# Side-chain changes in a nanobody against a *Leptonema illini* DNA polymerase beta domain protein

A helical leucine on the target lay within reach of all three CDR loops of the starting nanobody. The target was the DNA polymerase beta domain protein region from *Leptonema illini*. All structures and binding effects described here were computed, and none was measured.

Target sequence: MTLEAEARKRMVACLTETPIESAYLFGSYATGQAEADSDVDILVKLPPEVNLLQLAKIKRSLEKATGKRVDLLTEEGIAPDIRPFVNRQKILIYERHR

Starting nanobody: QVQLVESGGGSVQPGESLRLSCQASGRPVSSGFIAWYRQAPGKQRELVARILTASIIRYGDSAWGRFTISRDNTRNTVYLQMTSLNVEDTAVYYCNGEWLGLDDPDELYNYWGRGTQVTVSS

Here is the predicted structure of the unmutated complex.
Amino acid sequence: MTLEAEARKRMVACLTETPIESAYLFGSYATGQAEADSDVDILVKLPPEVNLLQLAKIKRSLEKATGKRVDLLTEEGIAPDIRPFVNRQKILIYERHR
Amino acid sequence: QVQLVESGGGSVQPGESLRLSCQASGRPVSSGFIAWYRQAPGKQRELVARILTASIIRYGDSAWGRFTISRDNTRNTVYLQMTSLNVEDTAVYYCNGEWLGLDDPDELYNYWGRGTQVTVSS
């Protein structure tokens, strides 16, 4: 299964209120292989000034928007052996305009 | 109540490696946003690396590609593995930790270690 259009719209609305610079969907929700209890995997670009409280609020808001558990990943946190898979499957869902 | 103790600093030659340790007490590192900062003489303190989970990591520009941050929850310790060191890496390295309040998760608590000196010279 994939994420519903309304859930993606709610995620984008949440992200516009955060300092996150960009977000990609990856993993089972990006490939269409998600099960009902699958986590939503999101690759994010975080500015250096984001602290723990801001990050906790972002994660909670995304979980409320999707109704699912959310796993956040940064580019620097991608394990080398899975990097090719993440790069092939990722789908841009949000990018801050300048 | 939280204490952060750095160790592993020392003097090395350019091109060598060094591993720094930050041991926390009072709170588990697994629930914290733990970072390494450094300050060279005459310069501003700068971010080297931060870790919340294995998948939420951030490196400063000068560290990316050469340094690796990691965490050992069993020892309540965060490590900074530094490779390909050069003279510009000479600085005092500080451990920083952020935790949310136990009674109020909207409170942010911030702690600093005393630092450990790293010196790279030929």
């Amino acid at each position: 299964m994939t994420l519903e259009a309304e859930a993606r719209k709610r995620m984008v609305a949440c992200l516009t209120e955060t300092p996150i610079e960009s977000a990609y969907l990856f993993g089972s929700y990006a490939t269409g292989q998600a099960e009902a209890d699958s986590d939503v995997d999101i690759l994010v670009k975080l500015p250096p000034e984001v602290n723990l409280l801001q990050l906790a609020k972002i994660k909670r808001s995304l979980e409320k928007a999707t109704g699912k558990r959310v796993d956040l990943l940064t580019e620097e946190g991608i394990a080398p052996d899975i990097r090719p898979f993440v790069n092939r499957q990722k789908i841009l869902i949000y990018e801050r305009h300048r | 109540q939280v204490q952060l103790v750095e160790s592993g600093g020392g003097s090395v030659q350019p091109g060598e490696s060094l591993r720094l340790s930050c041991q926390a007490s009072g709170r588990p590192v697994s629930s914290g946003f733990i970072a390494w900062y450094r300050q060279a003489p005459g310069k501003q303190r700068e971010l080297v690396a931060r870790i919340l989970t294995a998948s939420i990591i951030r490196y400063g520009d000068s560290a990316w590609g050469r340094f690796t941050i990691s965490r050992d929850n069993t020892r309540n310790t965060v490590y900074l593995q530094m490779t390909s060191l050069n003279v510009e890496d000479t600085a005092v390295y500080y451990c920083n930790g952020e935790w949310l309040g136990l009674d109020d998760p909207d409170e942010l608590y911030n702690y600093w270690g005393r630092g450990t000196q790293v010196t790279v010279s030929s």

Numbering is sequential along each chain and follows no antibody scheme. That leucine, target L52, and its neighbours N51, L53 and L55 faced binder CDR1 and CDR3. CDR2 ran along the target's L72–L73 strand toward E76 and G77, and also reached the L46–V50 loop.

## Trial 1: A54->E/R58->K

In CDR2, A54 grazed target G77, while R58 formed a salt bridge with target E76 and a hydrogen bond to the L46 backbone. Following A54->E/R58->K, predicted binding was greatly reduced, and no reliable pose emerged. Lysine may have bridged those sites poorly, or the new glutamate may have been repelled by target E76.

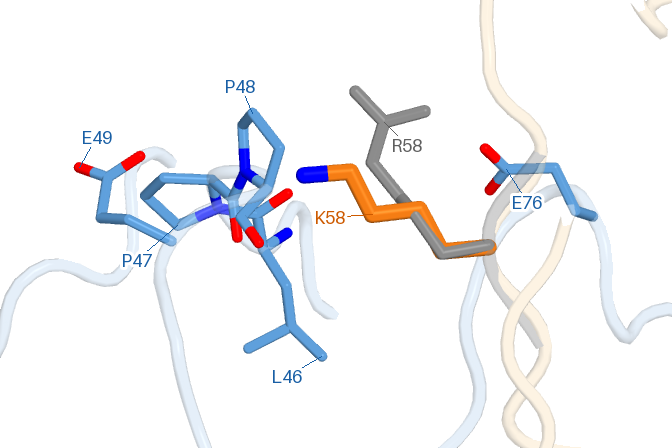
R58->K near target L46, P48 and E76, overlaid on the earlier pose, with the old side chain gray, the new one orange and target residues blue. Each close-up shows one of several predicted models, with close polar atoms joined by dashes; some don't hold up in repeat predictions, and the text doesn't count them.

## Trial 2: L52->I/E98->D

The binder's L52 (CDR2) rested against the target's L52. E98 (CDR3) contacted target N51 and L52 and hydrogen-bonded to the latter's backbone. Versus the starting design, L52->I/E98->D was predicted to bind far worse. Its placement was uncertain, but the shorter aspartate may have fallen short of the backbone, or isoleucine's branching may have disturbed the packing.

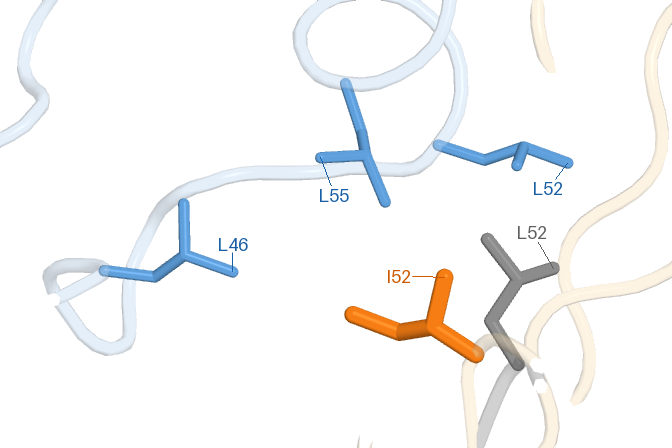
L52->I near target L46, L52 and L55, overlaid on the earlier pose.

## Trial 3: I57->Q/L100->F

I57 (CDR2) lay against target E76 and G77, its backbone hydrogen-bonded to T74, and L100 (CDR3) covered target L52 and L53. I57->Q/L100->F rendered the binder much less potent in prediction, with no dependable pose. Added polarity at 57 or added bulk at 100 could have been responsible.

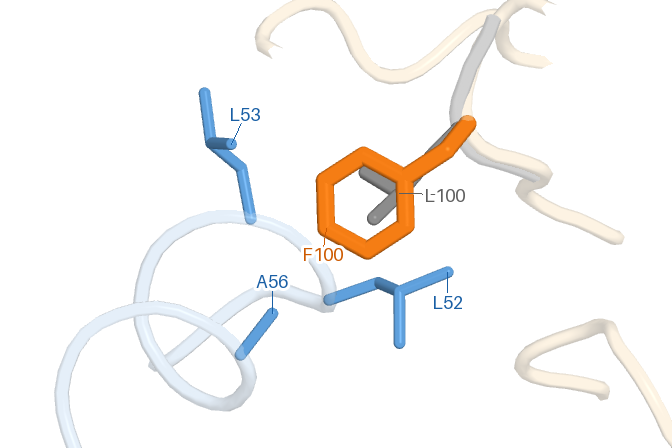
L100->F near target L52, L53 and A56, overlaid on the earlier pose.

## Trial 4: A54->Y

Binder A54 made only glancing contact with target G77. What A54->Y produced was tighter predicted binding, and the change was carried forward. Tyrosine touched G77 just as lightly, so the contacts did not explain the gain.

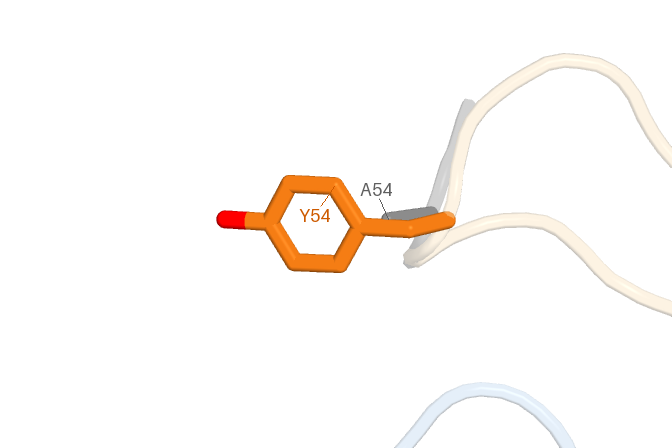
A54->Y, with no target residue close enough to be drawn.

## Trial 5: F33->V/R58->I

F33 (CDR1) pressed on target N51 and L52, and R58 held its polar links to target L46 and E76. Benchmarked against the best design so far, F33->V/R58->I ranked far lower for predicted binding.

V33 retained only target L52, and I58 traded the polar links for contact with P48. Binder L52 shifted from target L52 to L55, and E98 lost its packing against N51 and L52. Removing the ring may have loosened this cluster, although its effect was not isolated.

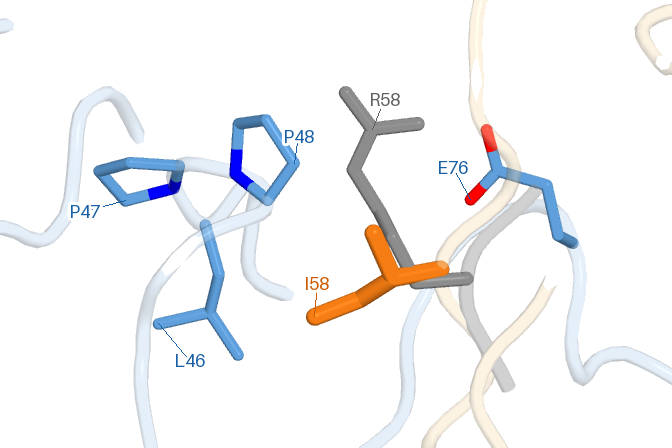
R58->I near target L46, P47, P48 and E76.

## Trial 6: I56->L

I56 (CDR2) sat against target L55 and L72. Following I56->L, predicted binding was essentially unaltered, and the change was not kept. Leucine met the same residues, suggesting that this hydrophobic patch accepted either isomer.

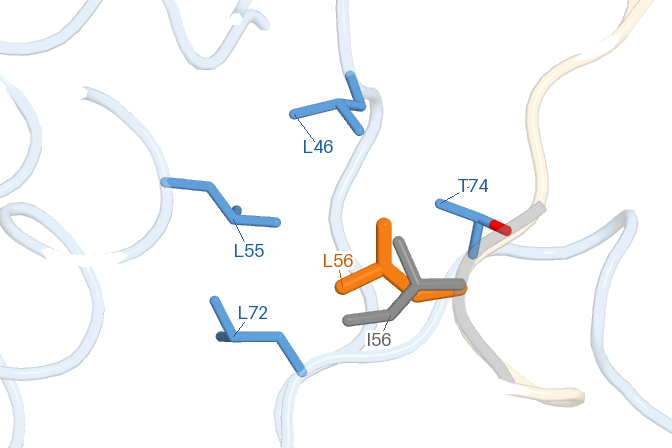
I56->L near target L46, L55, L72 and T74.

## Trial 7: R50->K/L108->W

R50 (CDR2) donated hydrogen bonds to the backbone of target P48 and V50, while L108 (CDR3) leaned on target N51 and L53. Versus the best design so far, R50->K/L108->W was predicted to bind far worse. No pose could be trusted. Lysine lacks arginine's broad hydrogen-bonding head, and tryptophan may have crowded the helix.

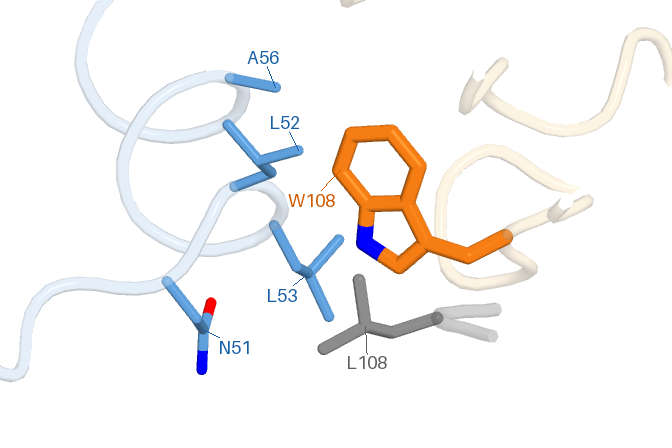
L108->W near target N51, L52, L53 and A56.

## Trial 8: W99->R/L100->F

In CDR3, W99 brushed target L52, and L100 contacted both L52 and L53. W99->R/L100->F left the binder much less potent in prediction and without a reliable pose. L100->F had also featured in trial 3, casting suspicion on the larger ring, but a charge beside the target's leucines could also have been costly.

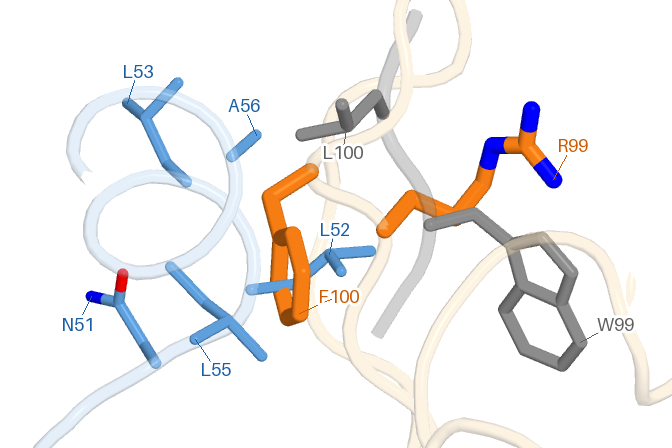
W99->R/L100->F near target N51, L52, L53 and L55, overlaid on the earlier pose.

## Trial 9: F33->W/W99->L

Binder F33 lay on target N51 and L52, with W99 at the fringe of L52. What F33->W/W99->L produced was much weaker predicted binding, with no well-defined pose. Tryptophan may have been too large at 33, or W99 may have been needed to shape CDR3.

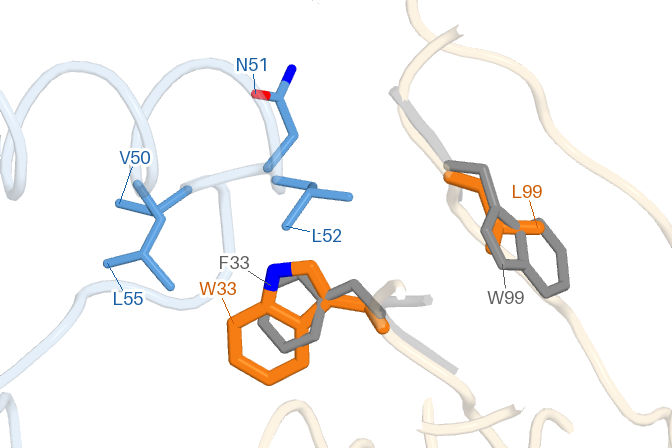
F33->W/W99->L near target V50, N51, L52 and L55.

## Trial 10: F33->Y/R58->L

F33 contacted target N51 and L52, while R58 bonded to target L46 and E76. Benchmarked against the best design so far, F33->Y/R58->L ranked higher for predicted binding, and both changes were carried forward.

Y33 preserved the ring's contacts, and L58 settled against target L46 and T74. The salt bridge was therefore dispensable here. Hydrophobic packing may have compensated for it, but neither change could be credited alone.

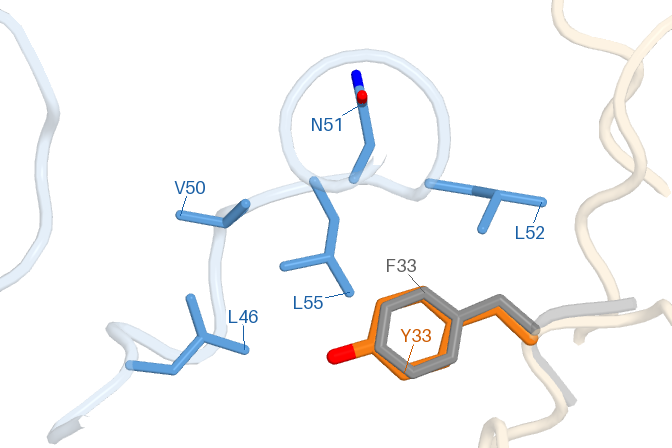
F33->Y near target L46, V50, N51, L52 and L55.

## Trial 11: I57->W

Binder I57 touched target E76 and G77 and made a backbone hydrogen bond to T74. Following I57->W, predicted binding was reduced. Tryptophan kept these contacts, but nearby S55 lost a hydrogen bond from its backbone to target T74. The bulkier side chain may have nudged CDR2 out of alignment.

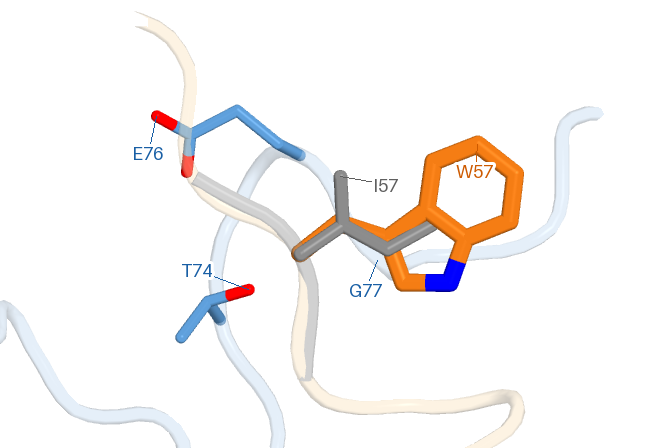
I57->W near target T74, E76 and G77.

## Trial 12: Y54->A/I56->L

Binder Y54 skimmed target G77, and I56 contacted target L55 and L72. Versus the best design so far, Y54->A/I56->L was predicted to bind better, and both changes were kept.

A54 still grazed G77, while L56 now met L72 and T74. Binder S55 lost hydrogen bonds to target L72 and T74, though its backbone-to-backbone bond with T74 remained. The contacts did not account for the gain. Since Y54 had helped earlier and L56 had been neutral, their effects probably depended on the surrounding residues.

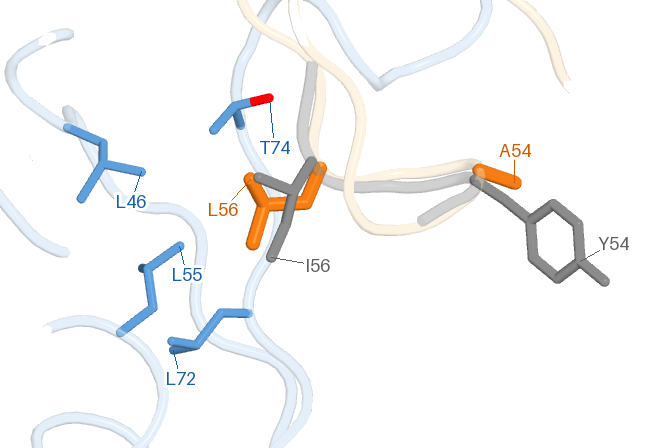
Y54->A/I56->L near target L46, L55, L72 and T74.

## Trial 13: R50->V/S55->Y

Binder R50 bonded to the backbone of target P48 and V50, while S55 lay against target L73 and paired with the T74 backbone. R50->V/S55->Y made the binder much less potent in prediction, and its position was unresolved. Valine's side chain cannot form arginine's hydrogen bonds, and tyrosine may not have fitted beside the strand.

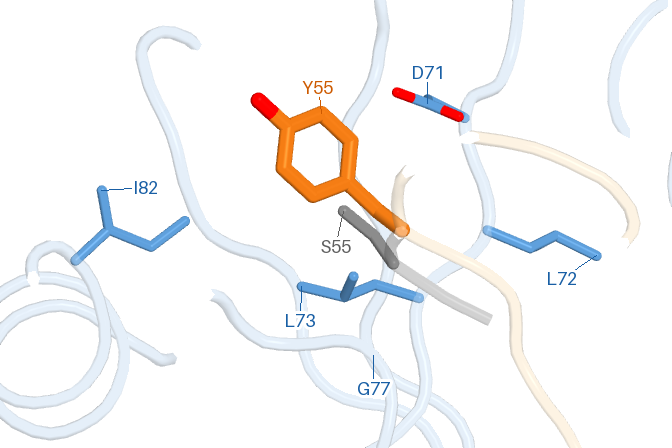
S55->Y near target D71, L72, L73, G77 and I82.

## Trial 14: Y33->L/W99->F

Binder Y33 by now reached target L55 as well as N51 and L52, and W99 lightly touched L52. What Y33->L/W99->F produced was much weaker predicted binding. L33 kept N51 and L52 but lost L55, while F99 remained peripheral. Leucine may have underfilled the space, or the smaller ring at 99 may have supported CDR3 less well.

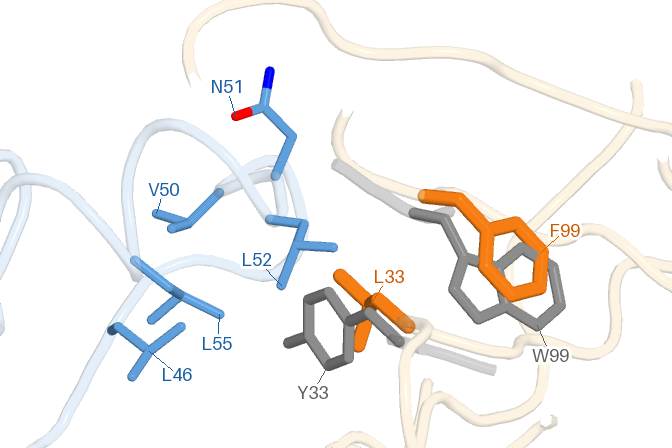
Y33->L/W99->F near target L46, V50, N51, L52 and L55.

## Trial 15: Y33->E/L108->D

Binder Y33 covered target N51, L52 and L55, and L108 adjoined target N51 and L53. Benchmarked against the best design so far, Y33->E/L108->D ranked far lower for predicted binding and yielded no credible pose. Burying carboxylates against a leucine-rich surface would probably have cost hydration with little in return.

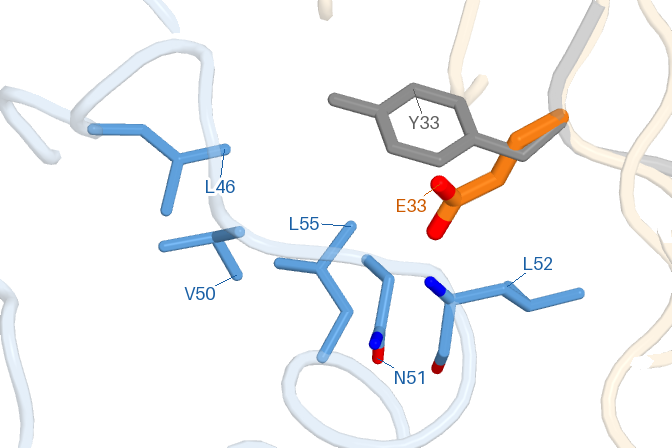
Y33->E near target L46, V50, N51, L52 and L55, overlaid on the earlier pose.

## Trial 16: R50->Y/I57->Y

Binder R50 engaged the backbone of target P48 and V50, and I57 contacted target T74, E76 and G77. Following R50->Y/I57->Y, predicted binding was greatly reduced, with no reliable pose. Losing arginine's hydrogen bonds, placing another large ring at 57, or both could have been the cause.

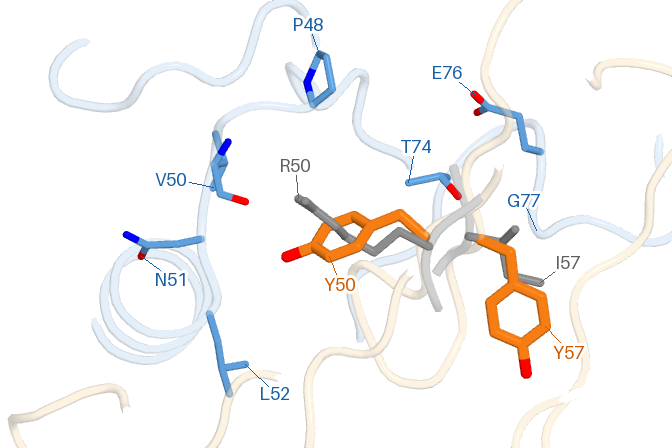
R50->Y/I57->Y near target P48, V50, T74, E76 and G77, overlaid on the earlier pose.

## The best design and the target's preferences

The best design came from trial 12 and differed from the start by F33->Y/I56->L/R58->L. Its interface was modelled with confidence, and it was predicted to bind far better than the starting nanobody.

Final sequence: QVQLVESGGGSVQPGESLRLSCQASGRPVSSGYIAWYRQAPGKQRELVARILTASLILYGDSAWGRFTISRDNTRNTVYLQMTSLNVEDTAVYYCNGEWLGLDDPDELYNYWGRGTQVTVSS

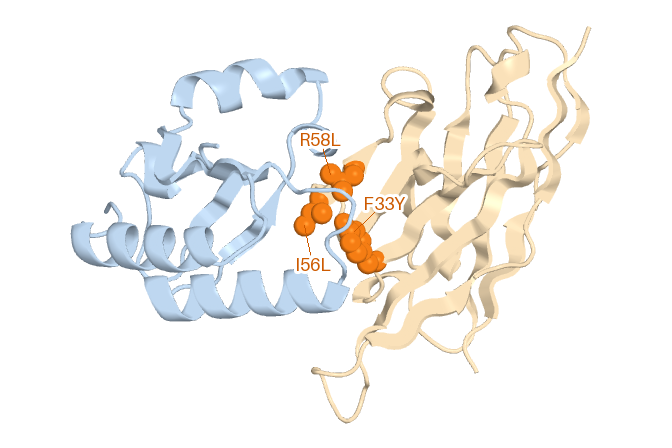
The whole final complex, with the target pale blue, the binder pale orange and side chains that differ from the start as orange spheres.

The predictions favored hydrophobic cover over target N51, L52, L53 and L55, supplied by tyrosine or phenylalanine at binder position 33 and leucines at 52, 100 and 108. Binder R50 and E98 added hydrogen bonds to the target backbone, and every variant replacing either ranked far lower, always alongside another change.

Along the target's strand and its flanks, the predictions favored a small S55 paired with T74, leucine or isoleucine at 56, and isoleucine at 57. Leucine at 58 against target L46 served without a salt bridge, while Y59 and framework W64 contacted target E76. Position 54 accepted alanine or tyrosine, depending on context.

The clearest thing to avoid was tryptophan at 57. On the weaker evidence of paired changes, the predictions also disfavored replacing W99, placing acids at 33 or 108, using an aliphatic residue or tryptophan at 33, and adding rings at 55, 100 or 108.